Interviewer: The target is a phage protein with this sequence: MTETEVFKFEKIQSQIDGIYKEIGLLSRKSPNDAVNKFKLKFINQLLIDANGLLTEDYKPLQGFDSFDDDDLPTNSDVTMIFEQYLNCLEKLRSDNITTKDYEHGWFWIVDGEASSIKTIKPKKLNIK

The starting nanobody, numbered sequentially along its chain, is: QWQLVESGGGLVQAGGSLRLSCTASGFTFSLTYFGWYRQTAGNEREWVAFIFLSGIAVYADSVKGRFTISRDNAKNTVYLQMNSLKPEDTAVYYCAAEALDIDDDGIILYKYWGQGTPVTVSS

The two are predicted to dock like this:
Amino acid sequence: MTETEVFKFEKIQSQIDGIYKEIGLLSRKSPNDAVNKFKLKFINQLLIDANGLLTEDYKPLQGFDSFDDDDLPTNSDVTMIFEQYLNCLEKLRSDNITTKDYEHGWFWIVDGEASSIKTIKPKKLNIK
Amino acid sequence: QWQLVESGGGLVQAGGSLRLSCTASGFTFSLTYFGWYRQTAGNEREWVAFIFLSGIAVYADSVKGRFTISRDNAKNTVYLQMNSLKPEDTAVYYCAAEALDIDDDGIILYKYWGQGTPVTVSS
Repeated sequence: MTETEVFKFEKIQSQIDGIYKEIGLLSRKSPNDAVNKFKLKFINQLLIDANGLLTEDYKPLQGFDSFDDDDLPTNSDVTMIFEQYLNCLEKLRSDNITTKDYEHGWFWIVDGEASSIKTIKPKKLNIK
Repeated sequence: QWQLVESGGGLVQAGGSLRLSCTASGFTFSLTYFGWYRQTAGNEREWVAFIFLSGIAVYADSVKGRFTISRDNAKNTVYLQMNSLKPEDTAVYYCAAEALDIDDDGIILYKYWGQGTPVTVSS
């Protein structure tokens, strides 16, 4: 990954995680209620942005890129698809980070080499 | 105890149609995601179609425009309508369910498989 792609990745991952947590709360109370159309536009933009980072090997769901403008996904539908995207983003991150000799912490691999950009250790992915 | 029972498979000539059914019991159907997969001998299972709780459907490129997944919550049944069948569609077709379990920590999906229904498309 390039340095620019790393910063874009971190922004997109953070935005998806934030919406995942918000809609996740709604899914506990009202899993079958449709998501607000205003939120759907923002949700679709995040999916499009994430699809630009996730190549074929990291693609979350075959045949799915985003919802149509006139779709009415439920809170559960959005939470479920965002969970799949977060798992795939974490897989991509985990494949592009490393440790350095004699340095504390984890760092992004930029242009094939360990960089100075710090990140957290790999997270465990939920395997189904 | 849960069950997934597929039916509607069989032998059909190329260009023909079949409708597969998957009847689910022991699930909260309105909170269960469904998909169809298929498998040929010696190969990995291939995803075919998926349906969201909302009824939004997604398809593998190889079946788009020919296959339709649908769900009927009143009958606890998922369908795969297969039109314009090709010899390449010959496989054992599996219904898969992903049941939603909601707890304080979020949403958990558990995956379950039917035993499969064979489809043979003759040339």

Designer: Every structure and every effect on binding here is a computational prediction, not a measurement.

Interviewer: If you tried F to W at position 52 and D to S at 103 in the binder, what would you anticipate?

Designer: A decline in predicted binding. The binder's F52, in CDR2, rests against target F64, F67, D77 and M80. Tryptophan also reaches L61 and I81, but the binder shifts, perhaps to accommodate the larger ring. In CDR3, position 103 loses its backbone hydrogen bond to target R28. Either change could be responsible.

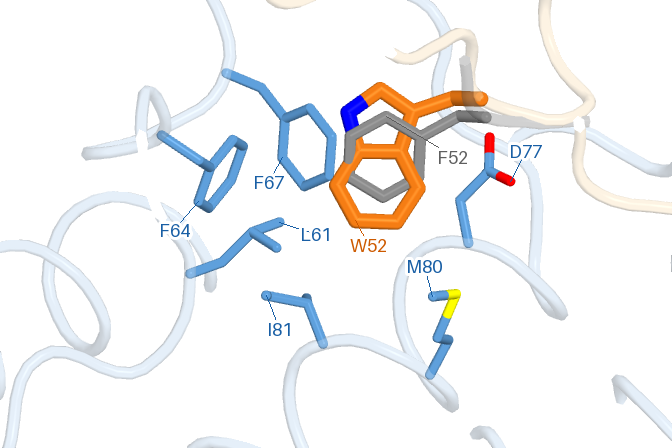
F to W at 52 beside target F64, F67 and M80, with the old side chain gray, the new orange and target residues blue. Throughout, dashed lines are the polar contacts of just the one model drawn; the description keeps to bonds found in a majority of the models.

Interviewer: Would F to V at 52, with G to W at 106, help or hurt?

Designer: Hurt, by prediction. Valine touches only target D77, giving up F64, F67 and M80, and the binder moves. It may be too short for this largely hydrophobic patch. The binder's G106 grazes target R28, while tryptophan finds no lasting partner.

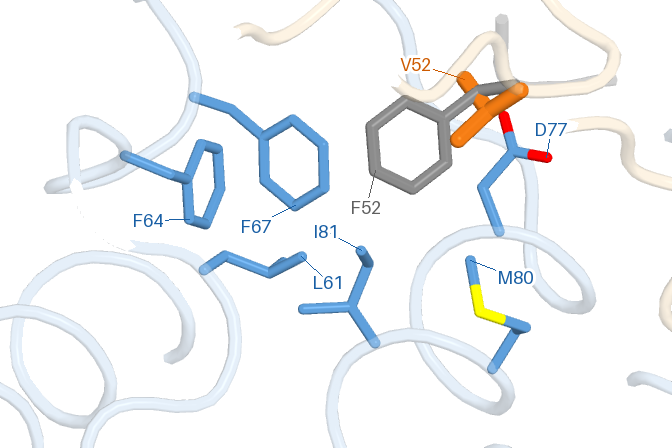
F to V at 52, near target F64, F67, D77 and M80.

Interviewer: How does a variant with L to F at 53 and I to L at 56 compare with the start?

Designer: It is predicted to bind more weakly. Position 53 keeps its backbone hydrogen bond to target D77. The binder's I56 lies against target F67, D71 and P73, whereas leucine retains only F67, so the branching of that side chain may matter.

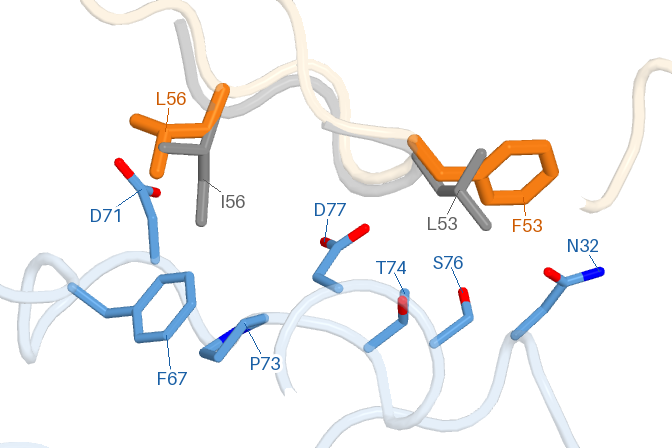
L to F at 53 and I to L at 56, with target F67, D71, P73 and D77.

Interviewer: Does Y to F at 33, with F to W at 52, sacrifice binding strength?

Designer: Yes, a great deal in the prediction, and no reliable bound arrangement emerges. The binder's Y33, in CDR1, hydrogen-bonds to target S76 and D77. Phenylalanine lacks the necessary hydroxyl, which plausibly compounds any trouble from the bulkier residue at 52.

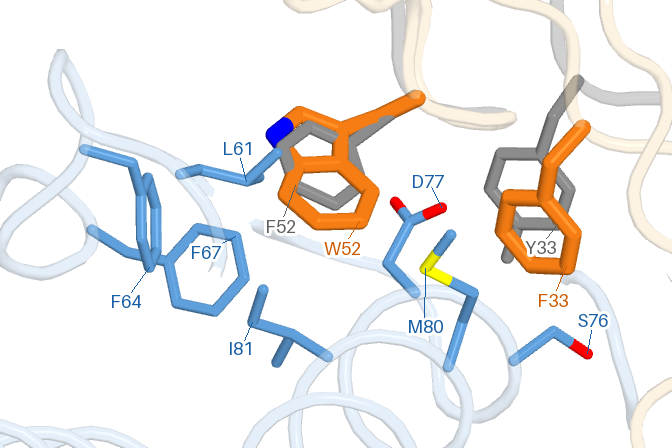
Y to F at 33 and F to W at 52, with target F64, S76, D77 and M80.

Interviewer: What would you expect from S to Y at 30 and L to D at 109?

Designer: Weaker predicted binding. Either residue at 30 only brushes target N32. The binder's L109 sits against target M80, and aspartate replaces that hydrophobic contact with a negative charge near target E83. Repulsion is a likely contributor.

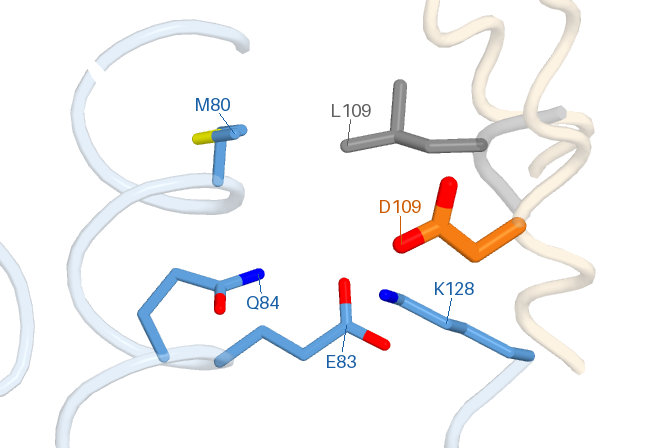
L to D at 109, near target M80, E83 and Q84.

Interviewer: Would L to Y at 53, with I to L at 56, help or hurt?

Designer: It is predicted to hurt badly, leaving the binder without a convincing placement. This differs from the earlier F53 and L56 variant only by a hydroxyl, so tyrosine appears less welcome than phenylalanine here. The contacts don't reveal why.

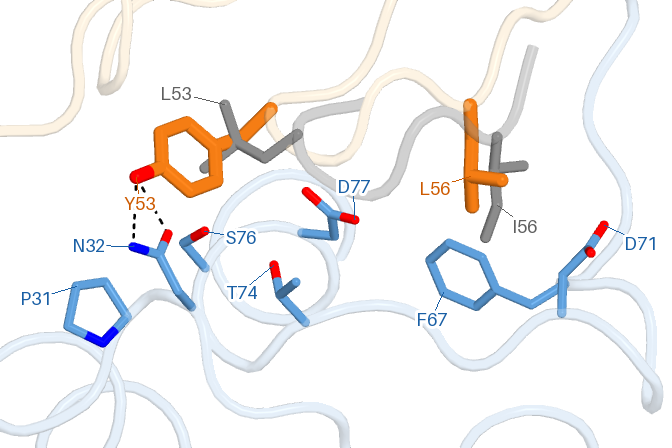
L to Y at 53 and I to L at 56, with target P31, F67, D71 and D77.

Interviewer: Describe how F to N at 52 with L to K at 53 fares.

Designer: Modelled binding is far weaker, with no dependable complex. Neighbouring hydrophobic residues both become polar. Asparagine probably cannot replace the ring against target F64, F67 and M80, and any attraction between lysine and target D77 seems insufficient to compensate.

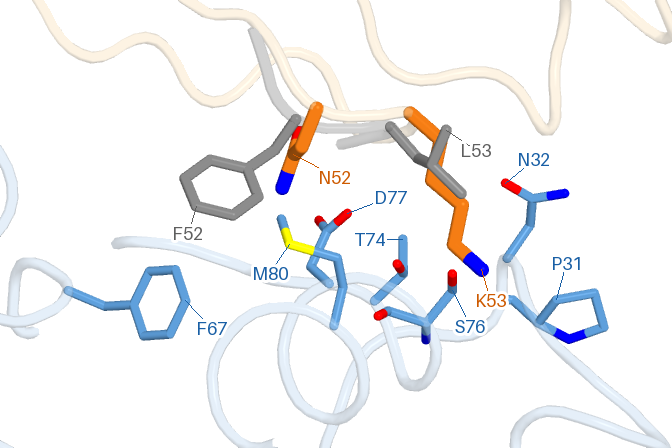
F to N at 52 and L to K at 53, overlaid on the earlier design's pose near target F67, D77 and M80.

Interviewer: Does Y to H at 33, with F to L at 52, cost binding strength?

Designer: No, predicted strength improves, and this becomes the working design. Histidine preserves hydrogen bonding to target D77 and lies against S76 and M80. Leucine touches only target D77, so its own contacts don't explain the gain. The binder also resettles: its W47 and F50 meet target L61, and its framework D61 pairs backbones with target Q62. That new seating may be the benefit.

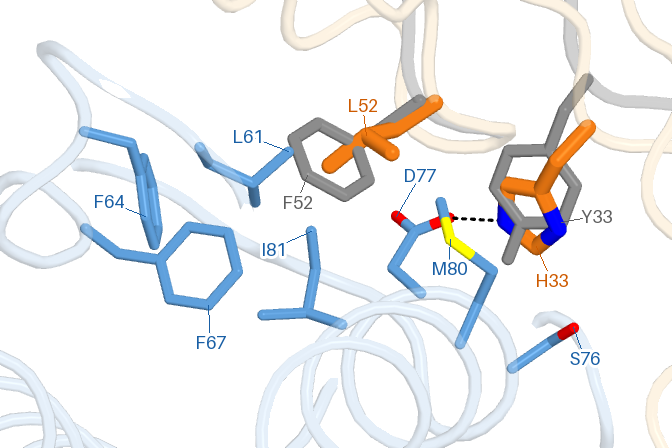
Y to H at 33 and F to L at 52, with target L61, S76, D77 and M80.

Interviewer: From there, what do you anticipate for L to W at 52 and K to H at 111?

Designer: A steep predicted decline, with no trustworthy placement. The binder's K111 only skims target Q84 and I127, while its L52 contacts target D77. Crowding at 52 would fit the earlier tryptophan variants, although each carries another change.

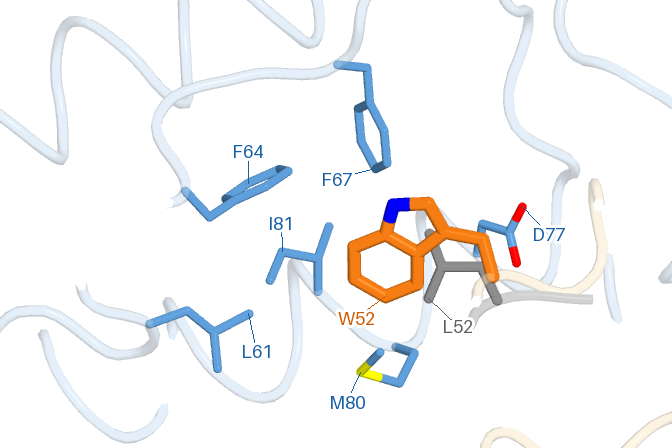
L to W at 52, among target F64, F67, D77 and M80.

Interviewer: Would L to Y at 53 and I to Y at 107 help or hurt?

Designer: Hurt severely, according to the prediction, and the bound arrangement becomes uncertain. The binder's I107 nestles against target Y20 and G24. Glycine lets a side chain come close to that helix, and tyrosine may be too large for the same fit. Tyrosine at 53 is already suspect.

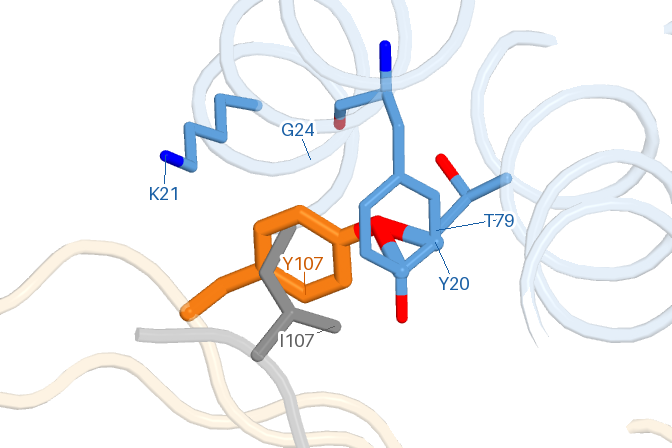
I to Y at 107, beside target Y20, K21 and G24.

Interviewer: How does S to L at 54, with I to D at 108, compare with the working design?

Designer: It is expected to bind far more weakly, and no clear complex forms. The binder's S54 hydrogen-bonds to target D77 through both backbone and side chain, and leucine has no hydroxyl to offer. The binder's I108 has only glancing contact with target K128, though a new charge there could also matter.

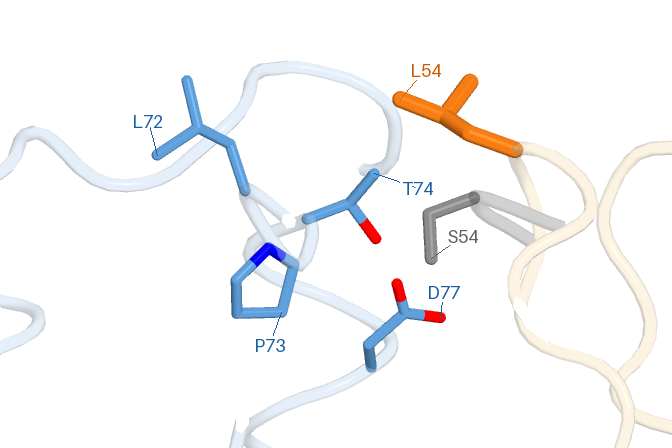
S to L at 54, near target P73, T74 and D77.

Interviewer: Does S to Y at 54, with E to D at 98, sacrifice strength?

Designer: Yes, predicted strength falls sharply, and the placement is unresolved. Tyrosine probably holds its hydroxyl too far out to mimic serine at target D77. The binder's E98 touches target M80 and hydrogen-bonds to Q84, which the shorter aspartate may struggle to reach.

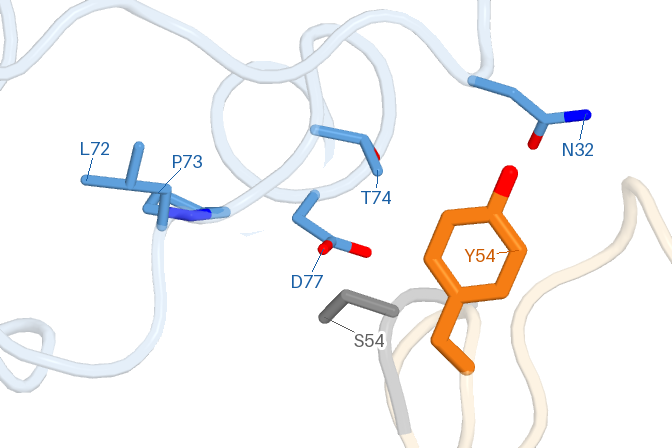
S to Y at 54, near target N32, T74 and D77.

Interviewer: If you tried L to V at 52 and Y to V at 110, what would follow?

Designer: A large drop in computed binding, without a credible bound structure. The binder's L52 leans on target D77 and its Y110 on target K128. Shortening both may remove useful packing.

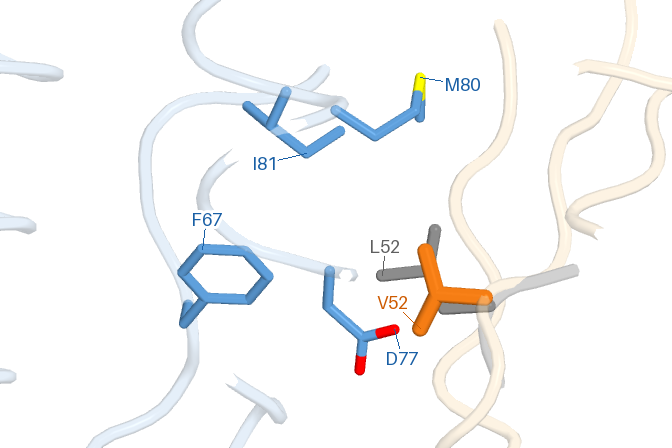
L to V at 52, with target F67, D77, M80 and I81.

Interviewer: Would L to I at 53 and D to G at 105 help or hurt?

Designer: Help, the prediction says, and both enter the working design. Isoleucine keeps the backbone bond to target D77 and adds packing against T74 and S76, suggesting its shape suits that surface. Neither residue at 105 has a stable partner, but glycine may let CDR3 adjust: the binder's L100 now meets target M80, and its I102 meets target G24.

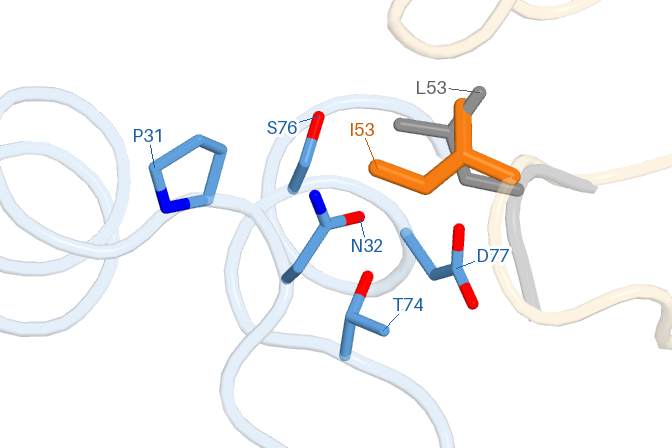
L to I at 53, beside target T74, S76 and D77.

Interviewer: Describe the variant with H to T at 33 and Y to E at 110.

Designer: It is predicted to bind more weakly than the working design. Threonine retains target M80 but loses histidine's contact with S76 and hydrogen bond to D77. Glutamate gives up tyrosine's packing against target K128 and forms no steady salt bridge, despite the opposite charges.

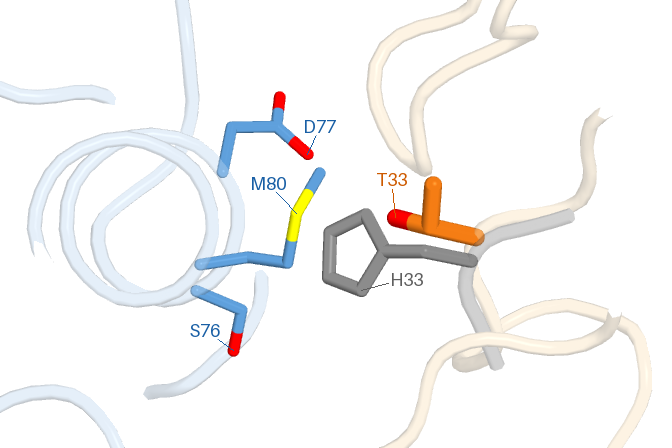
H to T at 33, with target S76, D77 and M80.

Interviewer: Does V to I at 58, with I to S at 108, give up any strength?

Designer: No, modelled strength improves, and both are carried forward. Position 58 still contacts target F64, perhaps more snugly. Serine leaves target K128 and only skirts Y20 and E83. The benefit may be indirect, since the binder's L52 gains target M80 and its H33 switches hydrogen bonding from target D77 to S76.

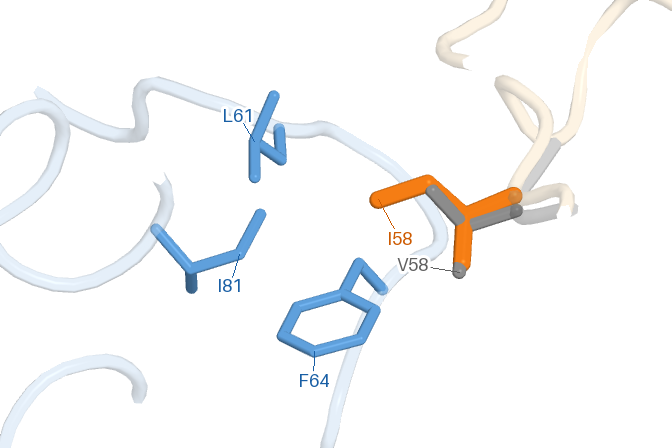
V to I at 58, near target L61, F64 and I81.

Interviewer: What would you anticipate from S to H at 54 and Y to E at 110?

Designer: A predicted decline. Histidine hydrogen-bonds to the backbone of target N32 and touches T74, but serine's bonds to D77 disappear. Glutamate again loses target K128, merely grazing N126. The new contacts apparently don't repay the losses.

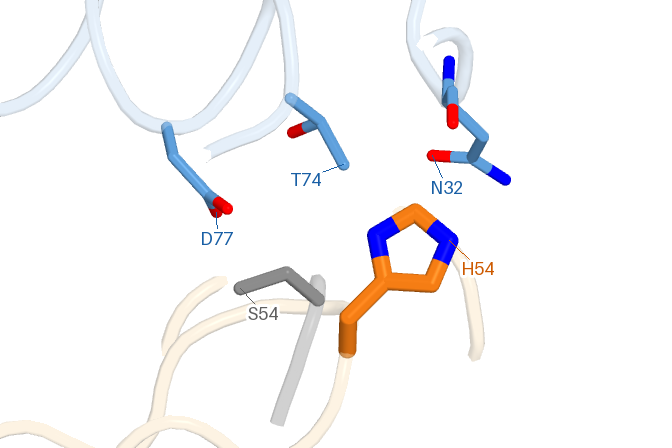
S to H at 54, with target N32, T74 and D77.

Interviewer: Would I to Y at 58 and G to D at 105 help or hurt?

Designer: Hurt greatly, by prediction. Tyrosine keeps target F64, adds F67 and hydrogen-bonds to D71, so its own contacts don't explain the drop. Aspartate loses glycine's faint touch on target R28. Elsewhere, the binder's L52 leaves target M80 and its H33 loses the bond to the backbone of target S76. Extra bulk or a stiffer CDR3 may disturb the fit.

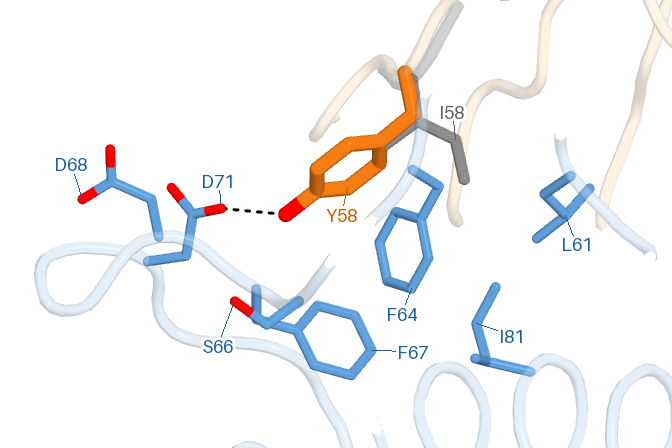
I to Y at 58, beside target F64, F67 and D71.

Interviewer: Which design comes out best overall?

Designer: The one carrying H33, L52, I53, I58, G105 and S108, which is predicted to bind far better than the start, with a confidently modelled interface: QWQLVESGGGLVQAGGSLRLSCTASGFTFSLTHFGWYRQTAGNEREWVAFILISGIAIYADSVKGRFTISRDNAKNTVYLQMNSLKPEDTAVYYCAAEALDIDDGGISLYKYWGQGTPVTVSS

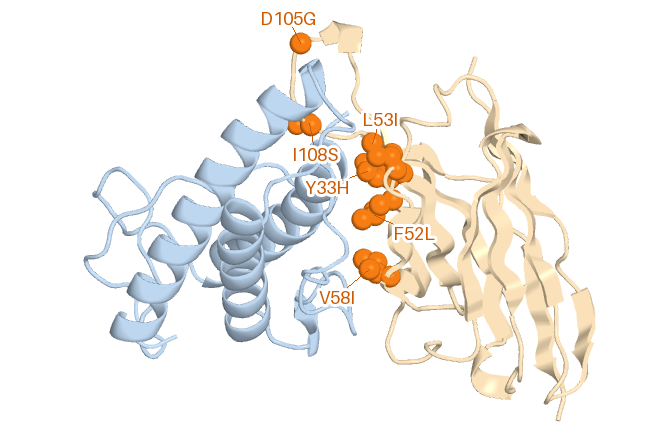
The whole final complex, with the target pale blue, the binder pale orange and side chains that differ from the start as orange spheres.

Interviewer: What does this target want from a binder?

Designer: The changes come in pairs, so individual preferences are inferences. The predictions favor hydrogen bonds to target S76 and D77, surrounded by hydrophobic packing. On the binder, that means a hydrogen-bonding ring such as histidine at 33, a small serine at 54, and the backbone of 53 and 54 facing target D77. Medium aliphatic side chains suit the surroundings: leucine at 52 against target M80 and I81, and isoleucines at 53, 56 and 58 against target S76, P73 and F64 respectively.

Further out, the favored design rests its W47 and F50 on target L61. Its CDR3 places I107 along the target helix around G24, E98 at target Q84, L109 on target M80 and Y110 on target K128, with a flexible glycine at 105.

The predictions disfavor binders with tryptophan, valine or asparagine at 52, aromatics or lysine at 53, larger residues at 54, tyrosine at 58 or 107, or acids at 109 and 110. They favor keeping the central fit intact over adding contacts at its expense.